# Mutating a nanobody against a Fido domain-containing protein

The target was a Fido domain-containing protein from Candidatus Lloydbacteria: MESRFDLVKKHYTRHEEVPHYTRETSGMGKLLGVLEKVRIDLYYPTLFDKATYLLVAINKGHFFSNGNKRLALVIALDFLILNGARVQDLSGDRFEGYKRKLSEIFGNVQFEEYPEFTPEEFALYHLSLIVAESHRYVGNDFDALKQKVNDFFVFSFTEE

The starting nanobody, numbered sequentially along its chain, was: QVQLVESGGGLVQAGASLRLSCAASGSISTSDHNFMGWYRQAPGKQRELVAAIAVSKDEANYADSVKGRFTISRDRAKNMVYLQMNSLKPEDTAVYYCNFAEERGYTFEESWGQGTQVTVSS

All the structures and outcomes here were predicted by computation, and none was measured.

Round 1. Mutating the binder's tyrosine 106 to methionine gave a loss in predicted affinity. In the starting design, our reference, this CDR3 ring lay against the target's Val56, Lys60, Phe142 and Leu145. Methionine lost Leu145, and a salt bridge from binder Arg47 to target Glu36 also disappeared. A flexible chain probably filled this largely hydrophobic patch less well than a ring.

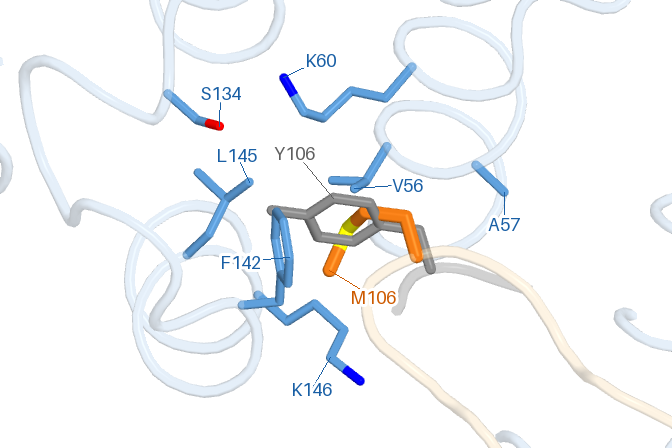
Tyrosine 106 (gray) to methionine (orange), with target residues in blue, including Val56, Lys60, Phe142 and Leu145. Each close-up shows one of several predicted models, with close polar atoms joined by dashes; the discussion ignores those that don't recur across predictions.

Round 2. With alanine 60 changed to phenylalanine, in CDR2, predicted affinity hardly moved. Both side chains only grazed the target's Leu42, so the ring added no real packing. Elsewhere, the binder's Gly105 gained a backbone hydrogen bond while its Arg47 and Glu59 lost contacts. The reference kept alanine.

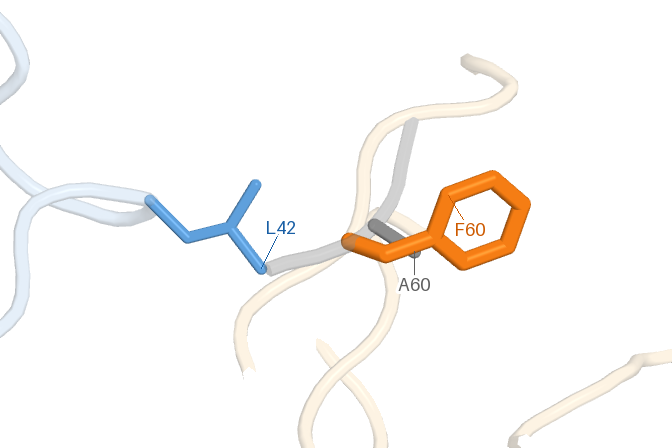
Alanine 60 to phenylalanine, beside the target's Leu42.

Round 3. The lysine 57 to serine variant was predicted to perform better against the target, and it became the reference. Neither residue at this CDR2 position made lasting contact with the target, so the contacts did not explain the gain.

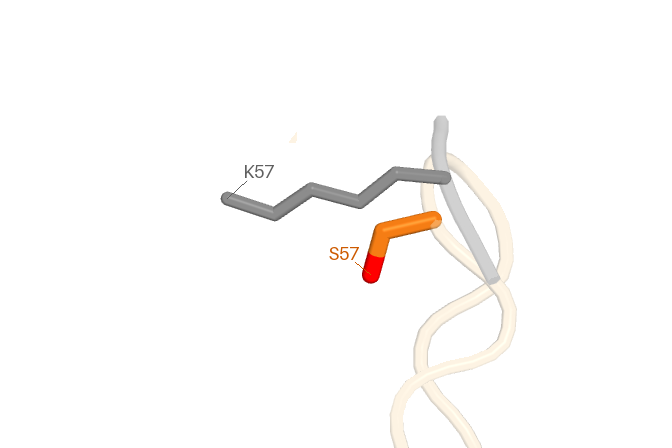
Lysine 57 to serine, with no target residue near enough to draw.

Round 4. Next came asparagine 61 to tryptophan, and the modelled result was a far looser binder than the reference. This CDR2 asparagine had rested on the target's Leu42, whereas tryptophan lay against Arg39 and Ile40 and hydrogen-bonded to the Arg39 backbone. Other contacts formed, but binder Phe35 left Leu42, and binder His33 and Ala101 lost interactions with target Tyr43. The bulky ring seemed to have forced a poorer overall fit.

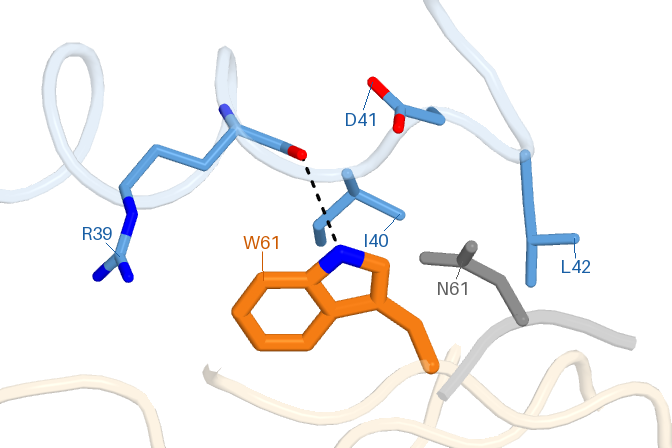
Asparagine 61 to tryptophan, with the target's Arg39, Ile40, Asp41 and Leu42.

Round 5. What glutamate 103 to glutamine did to predicted binding was reduce it sharply. This CDR3 glutamate had formed a salt bridge with the target's Lys146, despite the like charge of nearby Asp143. Glutamine, similar in size but neutral, merely brushed target Lys146 and Tyr44. The attraction had apparently been worth much more than the repulsion cost.

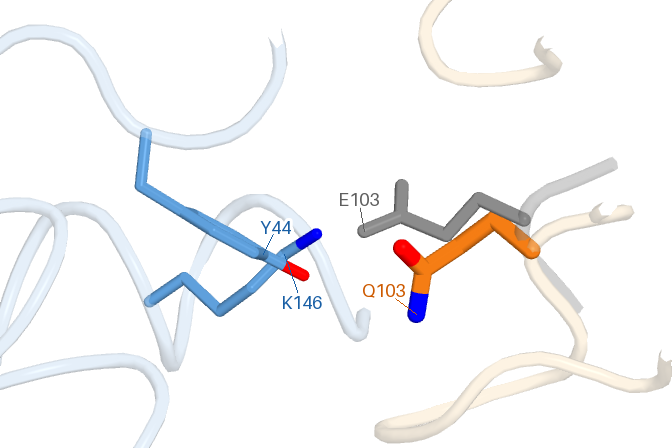
Glutamate 103 to glutamine, with the target's Tyr44 and Lys146.

Round 6. For this binder, isoleucine 53 to tyrosine hindered predicted binding. Either CDR2 residue scarcely reached the target's Leu42, so the effect was probably indirect. Binder His33 lost its hold on target Tyr43 and Tyr44, which new contacts from binder Ala54 and Glu103 may have failed to offset.

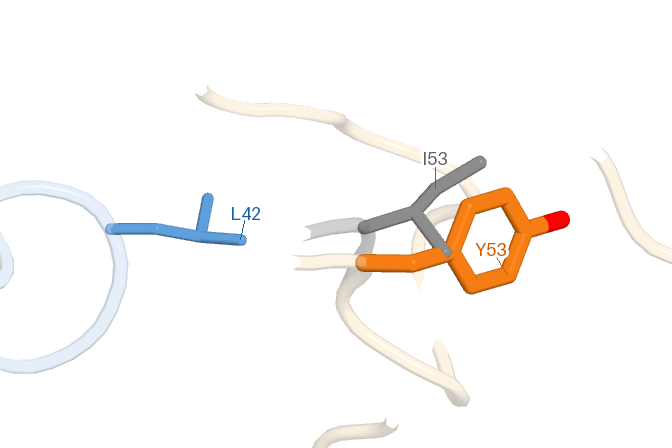
Isoleucine 53 to tyrosine, near the target's Leu42.

Round 7. Alanine 52 to serine, also in CDR2, brought a large loss in predicted affinity. Alanine had lightly touched the target's Leu42 and Tyr43, and serine grazed only Leu42. A hydroxyl may have been unwelcome beside that nonpolar surface, but the contacts did not account for so large a drop.

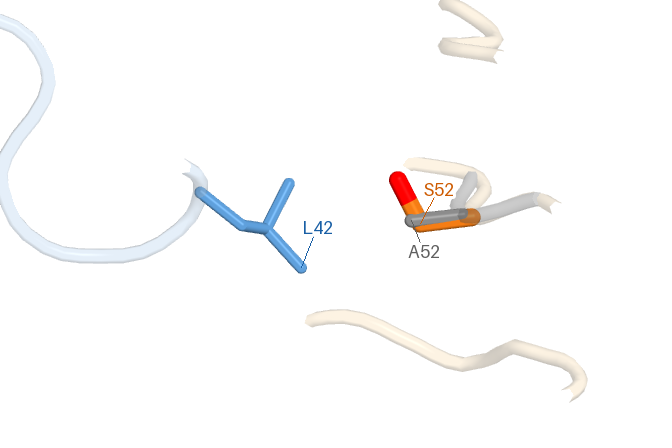
Alanine 52 to serine near the target's Leu42, with the old binder laid onto the new pose.

Round 8. With alanine 54 mutated to leucine, computed affinity fell steeply. This CDR2 alanine had skimmed the target's Leu42, yet the larger leucine found no stable contact. Binder His33 also lost its hydrogen bond to the target's Tyr43 backbone and its packing against Tyr44, suggesting that the added bulk disturbed the neighbouring CDR1.

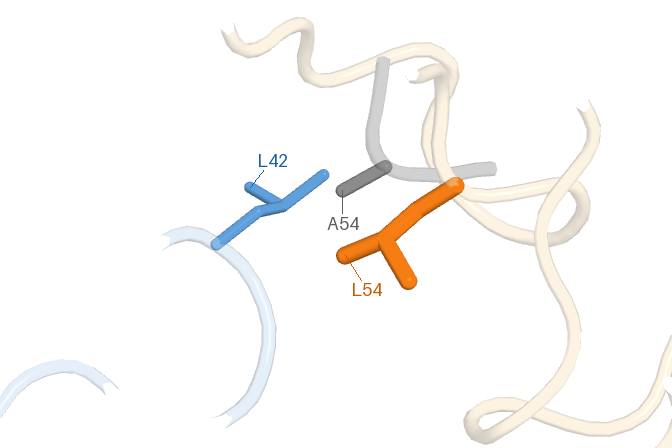
Alanine 54 to leucine, with the target's Leu42.

Round 9. The glutamate 110 to tyrosine variant performed far worse than the reference in the predictions. This CDR3 glutamate had lain against the target's Lys37 and formed a salt bridge with it, which neutral tyrosine could not supply. That was a plausible cause, but the variant could not be placed reliably on the target, leaving its contacts unknown.

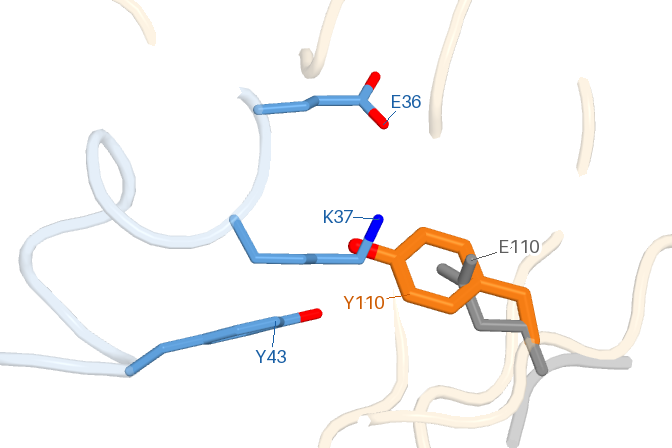
Glutamate 110 to tyrosine, with the variant laid onto the earlier design's pose beside the target's Glu36, Lys37 and Tyr43.

Round 10. Here the mutation was phenylalanine 108 to tryptophan, and the result was a tighter predicted binder, which became the reference. The CDR3 tryptophan kept phenylalanine's packing against the target's Lys37, Tyr43 and Tyr44, extended to Tyr53, and hydrogen-bonded to Tyr44. Binder Glu103, Gly105 and Tyr106 gained hydrogen bonds too, although Tyr106 left target Leu145. A broader ring with a polar NH group seemed well suited to this tyrosine-rich patch.

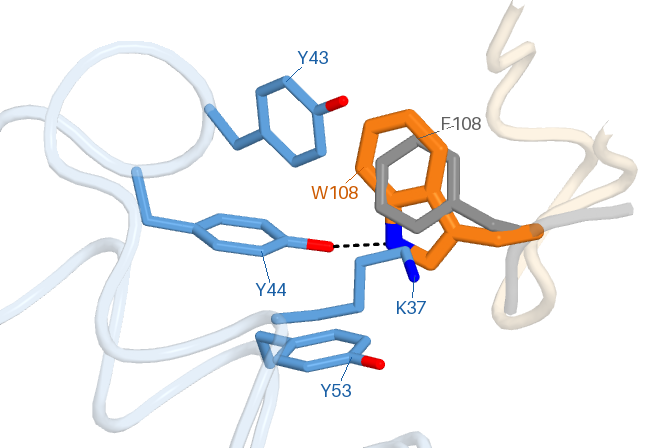
Phenylalanine 108 to tryptophan, among the target's Lys37, Tyr43, Tyr44 and Tyr53.

Round 11. The effect of phenylalanine 35 to glycine was to reduce predicted binding greatly. This CDR1 ring had covered the target's Leu42 and Tyr43, while glycine, lacking a side chain, hardly met Tyr43. Binder Ala54 settled against Leu42, but presumably could not replace the missing surface.

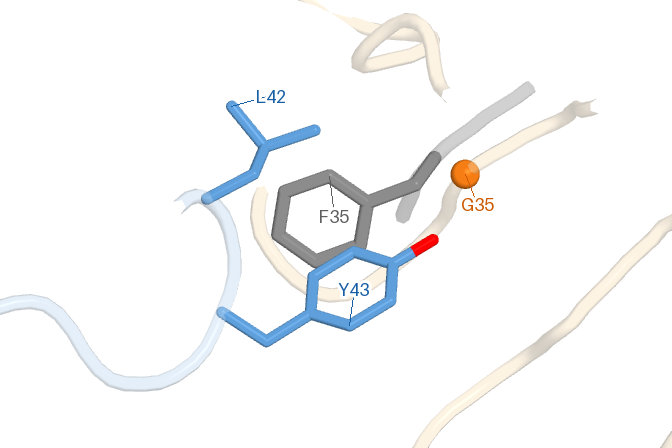
Phenylalanine 35 to glycine, with the target's Leu42 and Tyr43.

Round 12. For this binder, tyrosine 106 to histidine was about neutral for predicted binding, and the reference kept tyrosine. Histidine stayed against the target's Lys60 and Phe142, but gave up Ala57 and the hydrogen bond to the Lys60 backbone. A smaller aromatic ring appeared to be enough here.

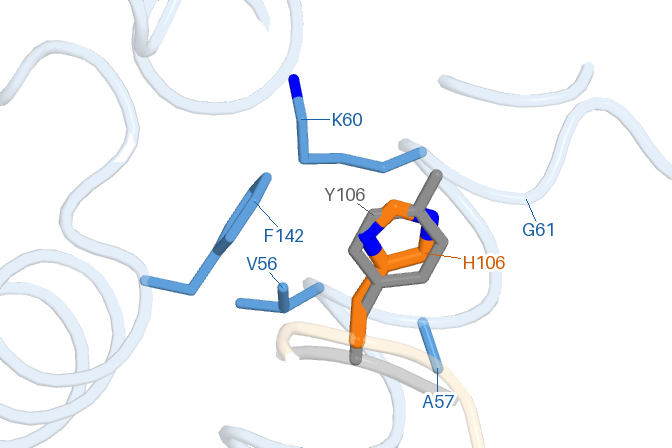
Tyrosine 106 to histidine, with target residues including Ala57, Lys60 and Phe142.

Round 13. Phenylalanine 35 to isoleucine led to a large loss in predicted affinity. Isoleucine still met the target's Leu42 and Tyr43, but in CDR3, Glu103 and Gly105 lost their respective hydrogen bonds to target Tyr44 and Lys146. A branched side chain may have seated the binder differently from a flat ring.

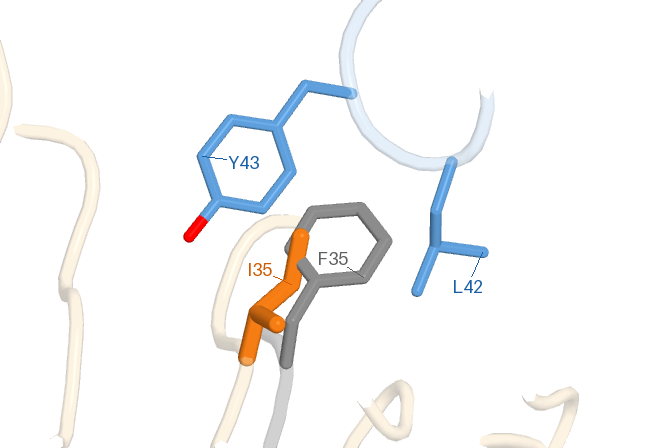
Phenylalanine 35 to isoleucine, with the target's Leu42 and Tyr43.

Round 14. With phenylalanine 35 changed to leucine, modelled affinity dropped far below the reference. Leucine kept the target's Tyr43 but traded Leu42 for Ile40. New hydrogen bonds formed in and near CDR1, while binder Glu103 and Tyr106 lost theirs. Taken with glycine and isoleucine, this suggested that the position needed the ring's size and shape as well as its hydrophobicity.

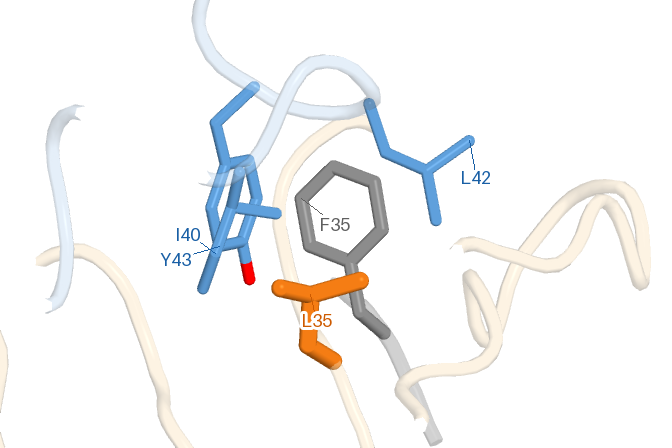
Phenylalanine 35 to leucine, with the target's Ile40, Leu42 and Tyr43.

Round 15. Against the target, the tyrosine 106 to aspartate variant was predicted to perform worse than the reference. Like histidine, aspartate kept target Lys60 and Phe142 while losing Ala57 and the backbone hydrogen bond, so contacts alone did not separate them. Placing a small charged group on a largely nonpolar patch was the likely cost.

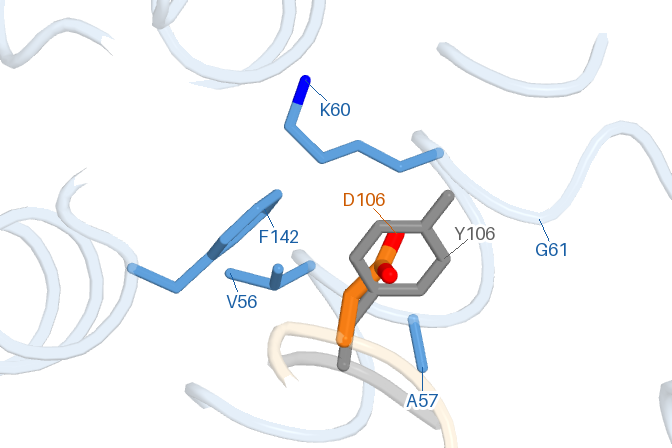
Tyrosine 106 to aspartate, with target residues including Ala57, Lys60 and Phe142.

Round 16. Then came glutamate 59 to lysine, which gave a tighter predicted binder and a new reference. Both side chains at this CDR2 position leaned on the target's Leu42, and the new contact lay elsewhere, a hydrogen bond from binder His33 to target Asp143. Reversing the charge may have helped at longer range, but lysine itself formed no salt bridge with the target.

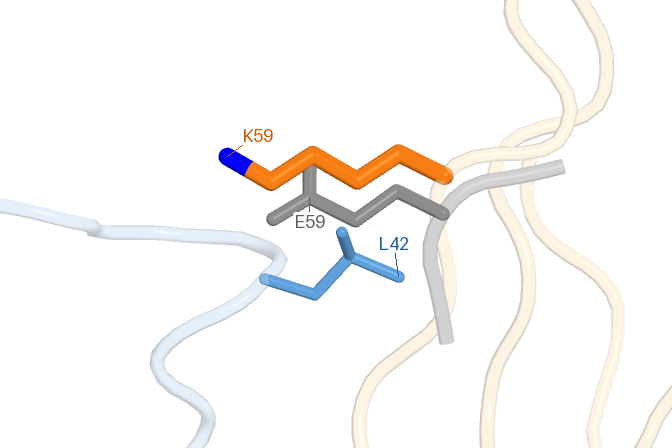
Glutamate 59 to lysine, beside the target's Leu42.

The best design carried lysine 57 to serine, phenylalanine 108 to tryptophan and glutamate 59 to lysine. It was predicted to bind far better than the starting nanobody, with a confidently modelled interface.

Its sequence was: QVQLVESGGGLVQAGASLRLSCAASGSISTSDHNFMGWYRQAPGKQRELVAAIAVSSDKANYADSVKGRFTISRDRAKNMVYLQMNSLKPEDTAVYYCNFAEERGYTWEESWGQGTQVTVSS

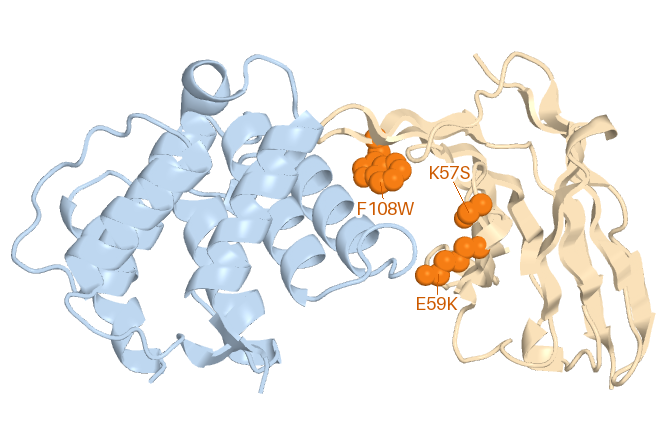
The final complex, with the target pale blue, the binder pale orange and the mutated side chains Ser57, Lys59 and Trp108 as orange spheres.

So what did this target want from a binder? The predictions favored aromatic side chains at the heart of the interface. They preferred phenylalanine at 35, over the target's Leu42 and Tyr43, and tryptophan at 108, among its Tyr43, Tyr44 and Tyr53. At 106, either tyrosine or histidine served against target Lys60 and Phe142. Alongside these rings, they favored glutamates at 103 and 110, paired with the target's Lys146 and Lys37 respectively. In CDR2, they preferred alanines at 52 and 54, asparagine at 61 and, for less clear reasons, serine at 57 and lysine at 59.

The predictions argued against replacing those rings with nonaromatic residues, removing either glutamate's charge, putting a hydroxyl at 52, or adding bulk at 53, 54 or 61, around the target's Leu42 loop.